The surface covered by the binder, on a DUF3226 domain-containing protein from Klebsiella, is formed by one face of a helix, the strands beside it and the surrounding loops. It is largely hydrophobic, with charged side chains along its edges. The binder is a 63-residue miniprotein of three helices, of which the first and third make most of the contacts.

Target sequence: MGDPLMEEKKLDEVVITKEKVIFVEGMDEVNFFYALLKKMEMGDGYQVIDYKGKSRMSDFISMMSKTESFNENAISVAVIRDADNNYDFVAEEIKDALKRIFNVINLEHGVMKSEKDINIGFYIMPGLK

Starting binder sequence: SSAEALRFVIETARPLLLILNGEPPDEVDERIREAFKKADDEELKFILRFAERMIEKEERKAQ

A model of the two together, with the target as the first chain:
């Protein structure tokens, strides 16, 4: 009898097919960012990926960064988080993760930084008013 | 409010273009201005409804 768990494992594996990757916290954000990209006429070079919650962000992005498809296709990465009423904590969590995963340092909110053939940045919604 | 939602959308779009495309800031600002020029656009209304929900969700988390 076939093993349904093997099929679930395949469904959980995300394949990177685009050059510009946007990691977001949940499906509402996925829908929002695709609509925004369409409105801005950004073309088909973007892929919005749900890392399935703030607690999974670092591990998920780390796993994705090691995949063949990511290393073959991605040239720009944006990581998007909600502030969760603690902007400074969220910003440090993202910066620590991106330092470990991509070896980038001194990232600034909303500012791109190029490191070893990849552009990296992060943004925290709603942008700290 | 609709003004709050539009500001949220614009402030979110700007870093996407800066981070993902590496576009010059002046070109990014112009692209955003042109994309959101017509406030009664059905695509814009759809985006604004999502933005309002996200603002409300974040405000509840901040409580």
């Amino acid at each position: 009898m076939g093993d349904p768990l093997m099929e679930e494992k395949k469904l959980d594996e995300v394949v990177i097919t685009k050059e510009k990757v946007i990691f977001v916290e949940g499906m509402d954000e996925v829908n929002f960012f695709y609509a925004l990209l369409k409105k801005m006429e950004m073309g088909d070079g973007y892929q919005v990926i749900d890392y399935k919650g703030k607690s999974r962000m670092s591990d998920f992005i780390s796993m994705m960064s090691k995949t063949e498809s990511f290393n073959e296709n991605a040239i720009s990465v944006a990581v998007i988080r909600d502030a969760d009423n603690n902007y400074d904590f969220v910003a440090e969590e993202i910066k620590d993760a991106l330092k470990r995963i991509f070896n980038v340092i001194n990232l600034e909110h909303g500012v791109m930084k190029s490191e070893k053939d990849i552009n990296i940045g992060f943004y925290i919604m709603p942008g700290l008013k | 409010s609709s003004a709050e939602a539009l500001r949220f959308v614009i402030e979110t779009a700007r870093p996407l273009l800066l981070i993902l495309n590496g576009e010059p800031p002046d070109e990014v600002d112009e692209r955003i201005r042109e994309a959101f020029k017509k406030a009664d656009d059905e695509e814009l209304k759809f985006i604004l409804r999502f933005a309002e929900r996200m603002i409300e969700k974040e405000e509840r988390k901040a409580q």

All structures and changes in binding described here are computed, and none has been tested by experiment. Each round mutates the parent sequence, the best binder so far, and is compared with it. Mutations always refer to the binder.

The first round makes A13→R in helix 1, where the alanine lies against the target's L36 and M40. The variant comes out far behind in the prediction. No reliable bound arrangement emerges, so the arginine's contacts are unknown, but a long, charged side chain probably cannot be accommodated in this close hydrophobic fit.

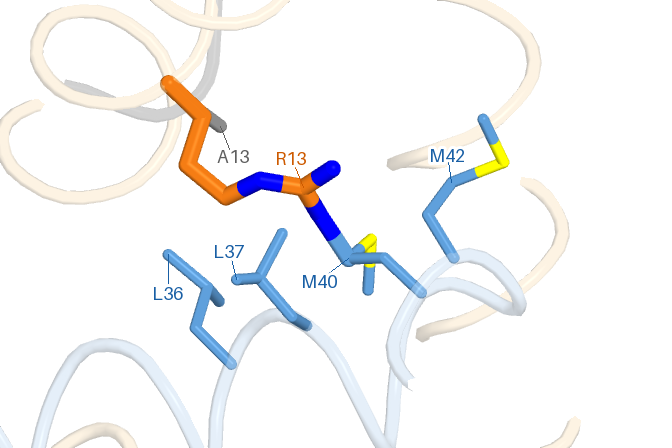
A13→R beside the target's L36, L37, M40 and M42, with the old side chain gray, the new one orange and target residues blue. These views use one predicted model apiece and draw its polar contacts as dashes; a bond that most other predictions lack is treated as absent in the text.

Q63→D changes the binder's C-terminal residue, which has no persistent contact with the target. The mutation is predicted to be neutral, and the parent sequence is retained. The aspartate also stays clear of the target, so its charge presumably has little to act on.

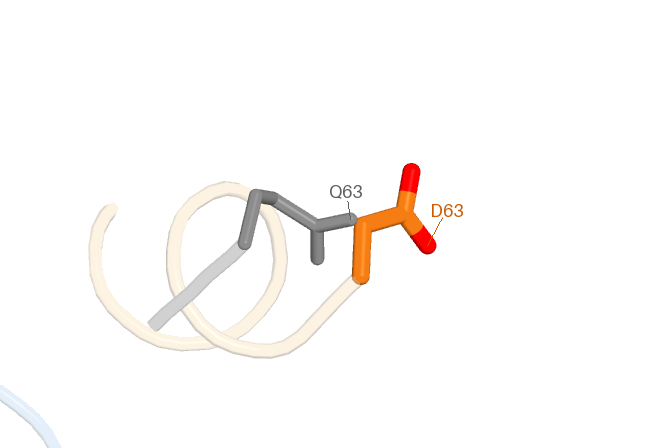
Q63→D, with no target residue near enough to be drawn.

N21→V/A51→M pairs a mutation in helix 1 with one in helix 3. N21 hydrogen-bonds to the target's K20 and Y46, whereas A51 makes no lasting contact. Computed binding goes down sharply, and the model cannot place the binder with confidence. Valine cannot form the asparagine's hydrogen bonds, and methionine may crowd the binder's own fold, but the two effects cannot be separated.

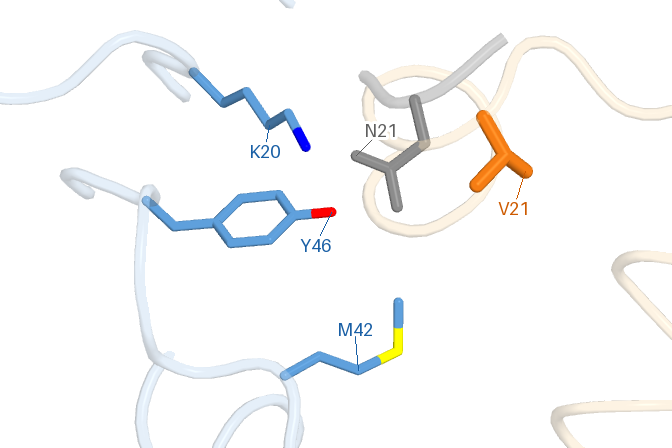
N21→V with the target's K20, M42 and Y46.

The next round, L18→P/N21→V, combines the same valine with a proline in place of a leucine that only grazes the target's M112. This variant ranks lower. P18 remains at the margin of M112, V21 rests against the target's K20 without hydrogen bonding, and the binder's L20 loses its packing on the target's S76, V77 and A78. Proline may distort the end of helix 1, although the missing hydrogen bonds could also be responsible.

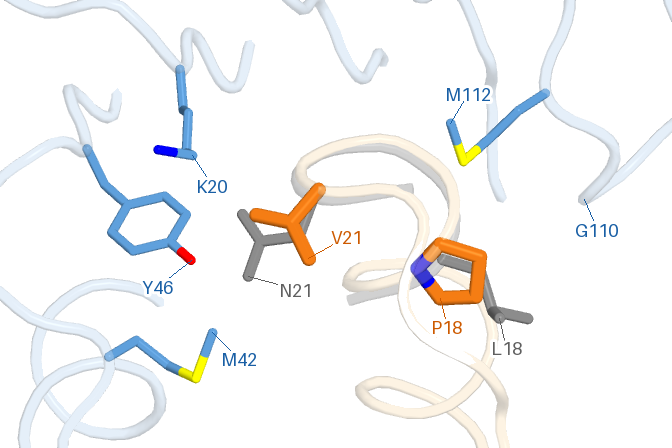
L18→P/N21→V with the target's K20, M42, Y46, G110 and M112.

L16→A shortens a side chain in helix 1 that packs against the target's I22 and F33. The mutation is predicted to be strongly deleterious. There is no dependable model of the complex, but alanine would be expected to leave a cavity in the middle of the hydrophobic interface.

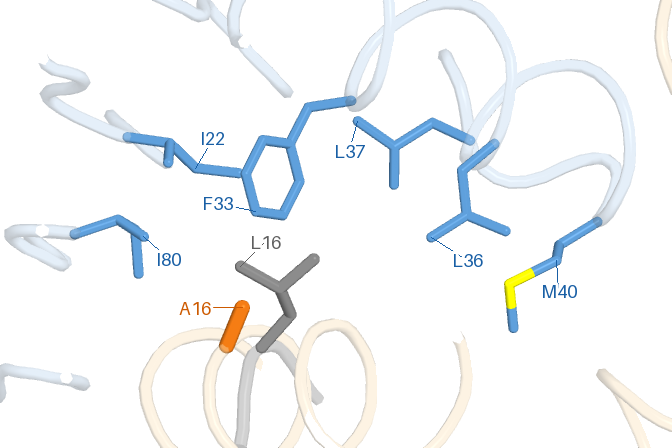
L16→A among the target's I22, F33, L36, L37, M40 and I80.

In helix 2, F36→P replaces a phenylalanine that leans on the target's K39. The variant comes out behind in the prediction. The proline has no stable contact with the target, and the binder's nearby R31, I32 and A39 form new ones. These shifts suggest that proline disturbs the helix in addition to removing the ring's packing.

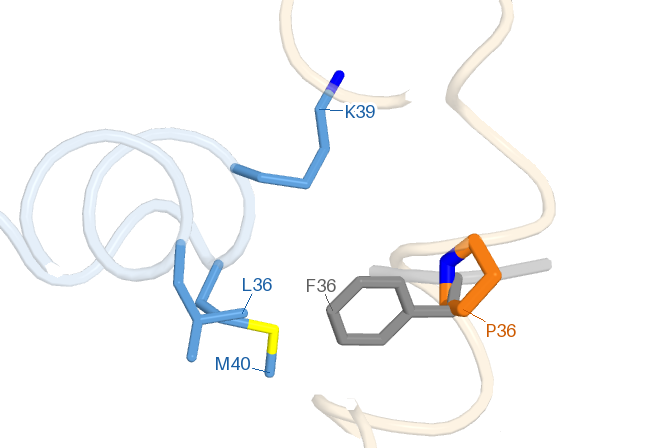
F36→P with the target's L36, K39 and M40.

L20→R alters a leucine that packs on the target's K20, I22, Y46, S76, V77 and A78 and hydrogen-bonds to S76 through its backbone. The result ranks much lower. Arginine touches only the target's K20 and M42, and contacts shift further along helix 1. The pocket among the strands apparently suits a compact nonpolar group, and the neighboring lysine would further disfavor a positive charge.

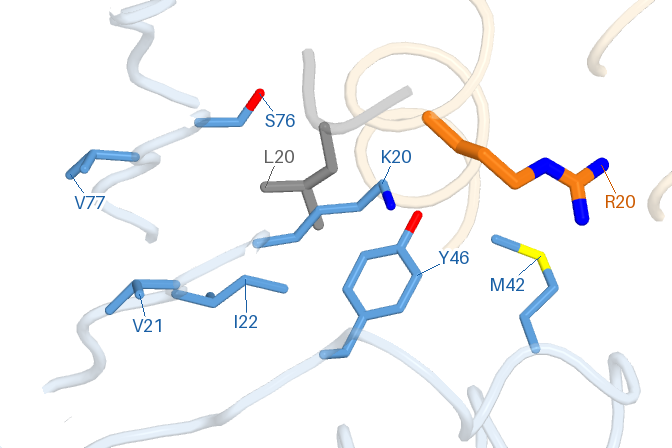
L20→R with the target's K20, V21, I22, M42, Y46, S76 and V77.

L16→A/L17→Q mutates adjacent leucines, the first lying on the target's I22 and F33 and the second on its M40 and M42. Computed binding falls steeply, with no credible binding position. Because L16→A alone has a similar effect, this round says little about the glutamine.

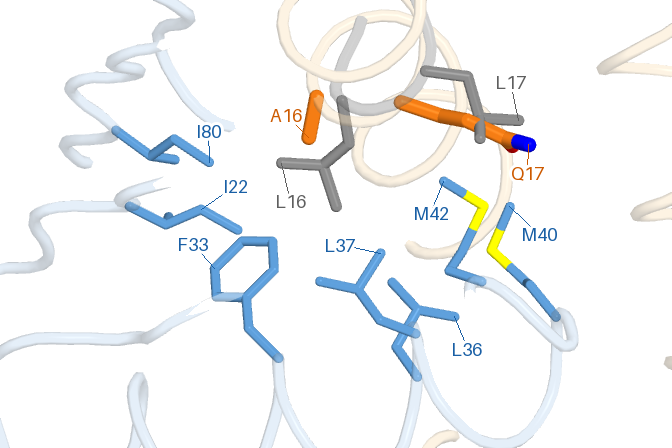
L16→A/L17→Q with the target's I22, F33, L36, L37, M40, M42 and I80.

L16→F puts a larger side chain in place of the leucine facing the target's I22 and F33. It is predicted to be deleterious. The ring keeps both partners and also reaches the target's L37 and I80, but the binder's A13 loses the target's M40, and its I19 loses the target's A78 and F122. Taken with the alanine result, this suggests a site sized for leucine, where extra bulk displaces neighboring residues.

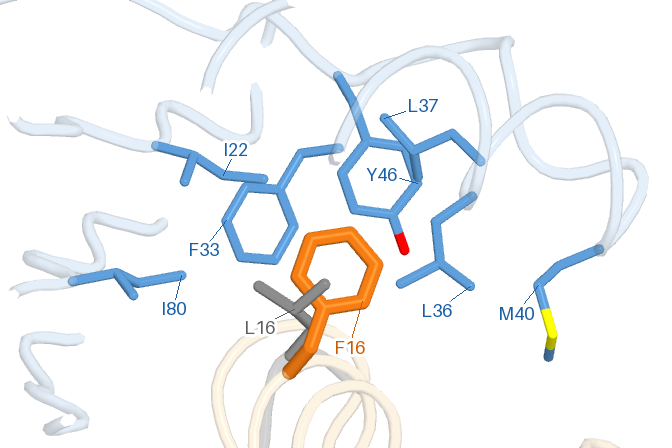
L16→F among the target's I22, F33, L36, L37, M40, Y46 and I80.

L18→H returns to the leucine that brushes the target's M112. The variant comes out ahead in the prediction and becomes the parent sequence. Histidine packs against the target's V111 and M112 and hydrogen-bonds to the backbone of M112. A ring with polar atoms seems well suited to this loop, since it can both lie against side chains and engage an exposed main chain.

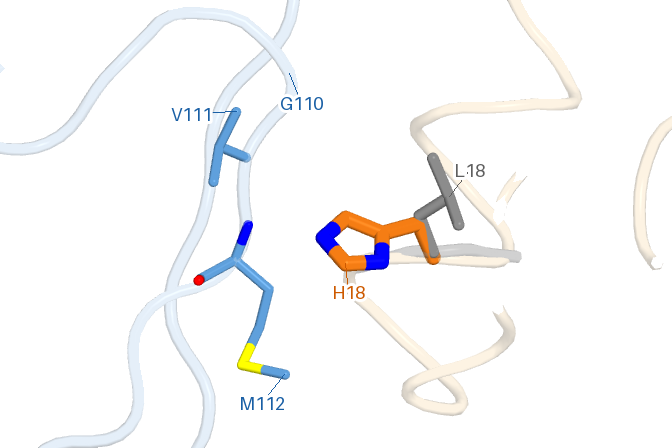
L18→H with the target's G110, V111 and M112.

F50→V reduces a ring in helix 3 that, in the new parent sequence, contacts the target's D28, E29 and F32. Computed binding is essentially unchanged, and the mutation is not kept. Valine retains only the contact with F32, while the binder's F8 and V9 gain packing on that same ring, which may compensate for the smaller side chain.

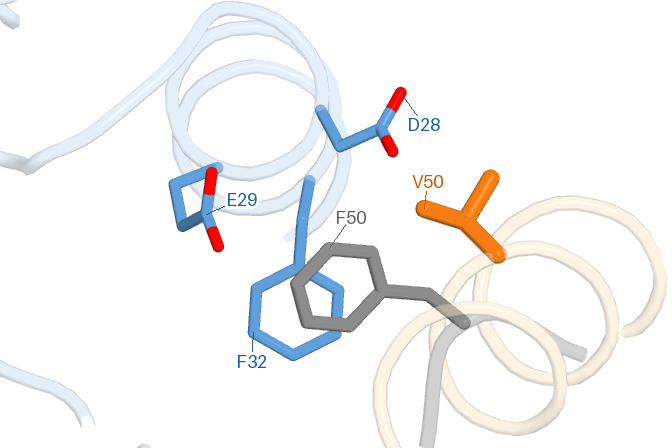
F50→V with the target's D28, E29 and F32.

A62→S affects a residue at the end of helix 3 with no regular partner on the target. The variant ranks level with the parent sequence, which stays in place. Serine finds no partner either, consistent with a position outside the interface.

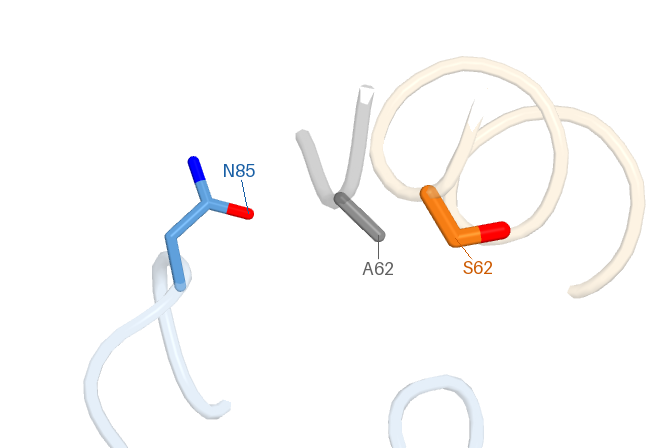
A62→S near the target's N85.

E11→R/F46→M changes helices 1 and 3 together. E11 hydrogen-bonds through its backbone to the target's Y123, and F46 packs on the target's N31, F32 and A35. The pair is predicted to be beneficial, and both mutations are carried forward. R11 keeps the backbone bond and adds a hydrogen bond to the main chain of the target's P126. M46 stays on N31 and A35 but leaves F32, while the binder's D41 and E43 gain packing on the target's K39. Either the arginine's reach or the methionine's flexibility could help, and neither is tested alone.

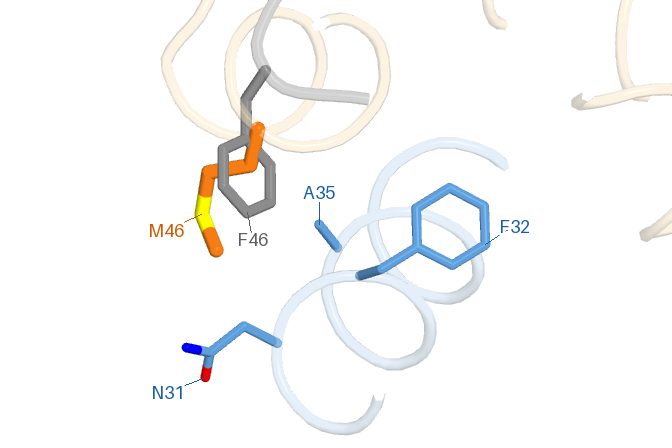
F46→M with the target's N31, F32 and A35.

F8→Q exchanges a ring that rests on the target's M125 and P126 for a polar amide. Computed binding goes down. Glutamine hydrogen-bonds to the backbone of P126 but gives up the packing, and the new bond probably does not repay the loss of hydrophobic burial.

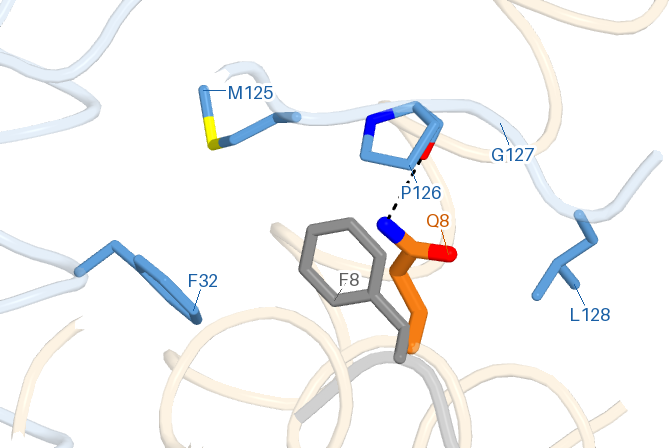
F8→Q with the target's F32, M125, P126, G127 and L128.

L17→F enlarges the residue lying on the target's M40 and M42. The prediction puts it about even with the parent sequence, so leucine remains. Phenylalanine preserves both contacts and extends to the target's L37 and Y46. There appears to be room for a ring here, although the contacts do not explain why the added packing brings no gain.

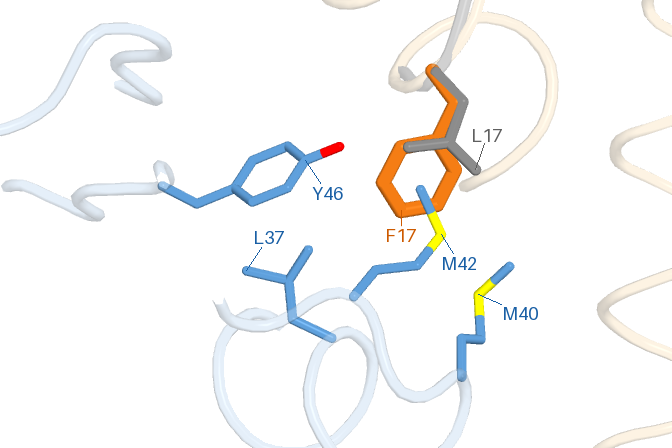
L17→F with the target's L37, M40, M42 and Y46.

K61→R, late in helix 3, replaces a lysine that forms a salt bridge with the target's D82 and packs on its D84. The variant ranks higher and is adopted as the parent sequence. Arginine maintains both interactions and adds a hydrogen bond to the backbone of D84. Its broad guanidinium group can likely serve more acceptors in this acidic loop than a lysine amine can.

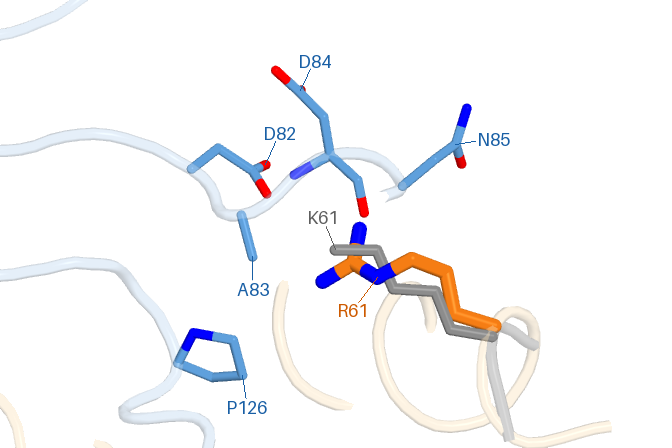
K61→R with the target's D82, A83, D84, N85 and P126.

I19→Q mutates an isoleucine surrounded by the target's A78, G110, M112, G121 and F122. The variant falls behind in the prediction. Glutamine hydrogen-bonds to the backbone of the target's V77 and N119 and touches its V111, but the original packing disappears, and the binder's P15, L16 and H18 also lose contacts. As at position 8, new hydrogen bonds seem a poor exchange for a well-seated hydrophobic side chain.

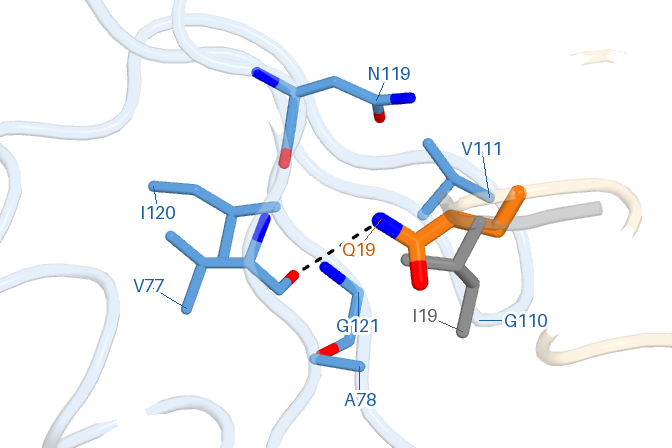
I19→Q with the target's V77, A78, G110, V111, N119, I120 and G121.

I47→K introduces a charge in helix 3 where isoleucine packs on the target's F32, A35, L36 and K39. A large drop in computed binding follows, and the parent sequence stands. Lysine keeps only F32 and A35, and the binder's distant H18 loses its hold on the target's M112. A positive charge on a hydrophobic face, close to the target's own K39, plausibly unsettles the whole arrangement.

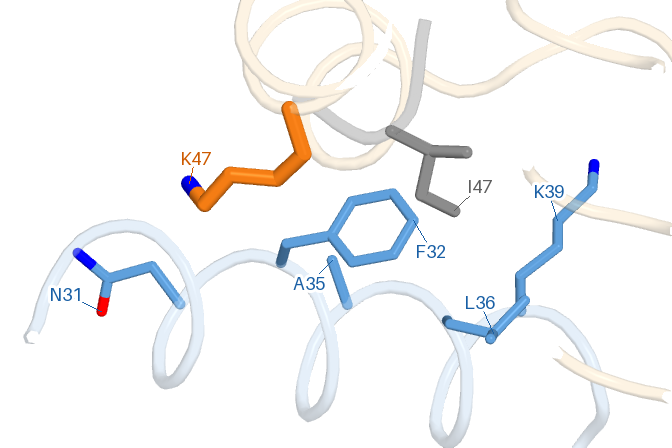
I47→K with the target's N31, F32, A35, L36 and K39.

The best design overall carries E11→R/L18→H/F46→M/K61→R. It ranks far above the starting binder in the prediction, and its interface is modeled with confidence.

Final binder sequence: SSAEALRFVIRTARPLLHILNGEPPDEVDERIREAFKKADDEELKMILRFAERMIEKEERRAQ

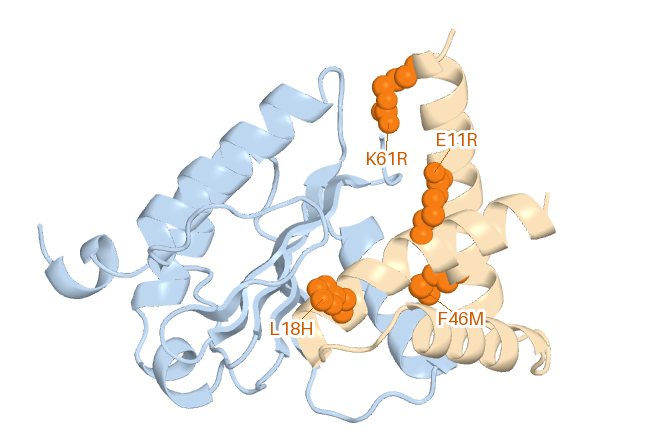
The final complex, with the target pale blue, the binder pale orange and the side chains that differ from the start shown as orange spheres.

For this target, the predictions favor a closely fitted hydrophobic center with polar contacts around it. The center is carried by the binder's L16 on the target's I22 and F33, its I19 and L20 against the strands, its I47 on the target's helix and its F8 on the target's M125 and P126. Position 16 does better with leucine than with alanine or phenylalanine, and position 13 is best left small. Position 17 accepts leucine or phenylalanine, position 50 accepts phenylalanine or valine, and the last two residues tolerate the changes tried.

At the rim, the predictions favor side chains that reach the target's loop backbone while preserving existing contacts: histidine at 18 for M112, arginine at 61 for the D82–D84 loop, and arginine at 11 for P126, the last supported only together with methionine at 46. N21 is probably worth keeping, though it is never mutated alone. The changes to avoid are charges at 13, 20 or 47, polar replacements at 8 or 19, and proline within the contacting helices.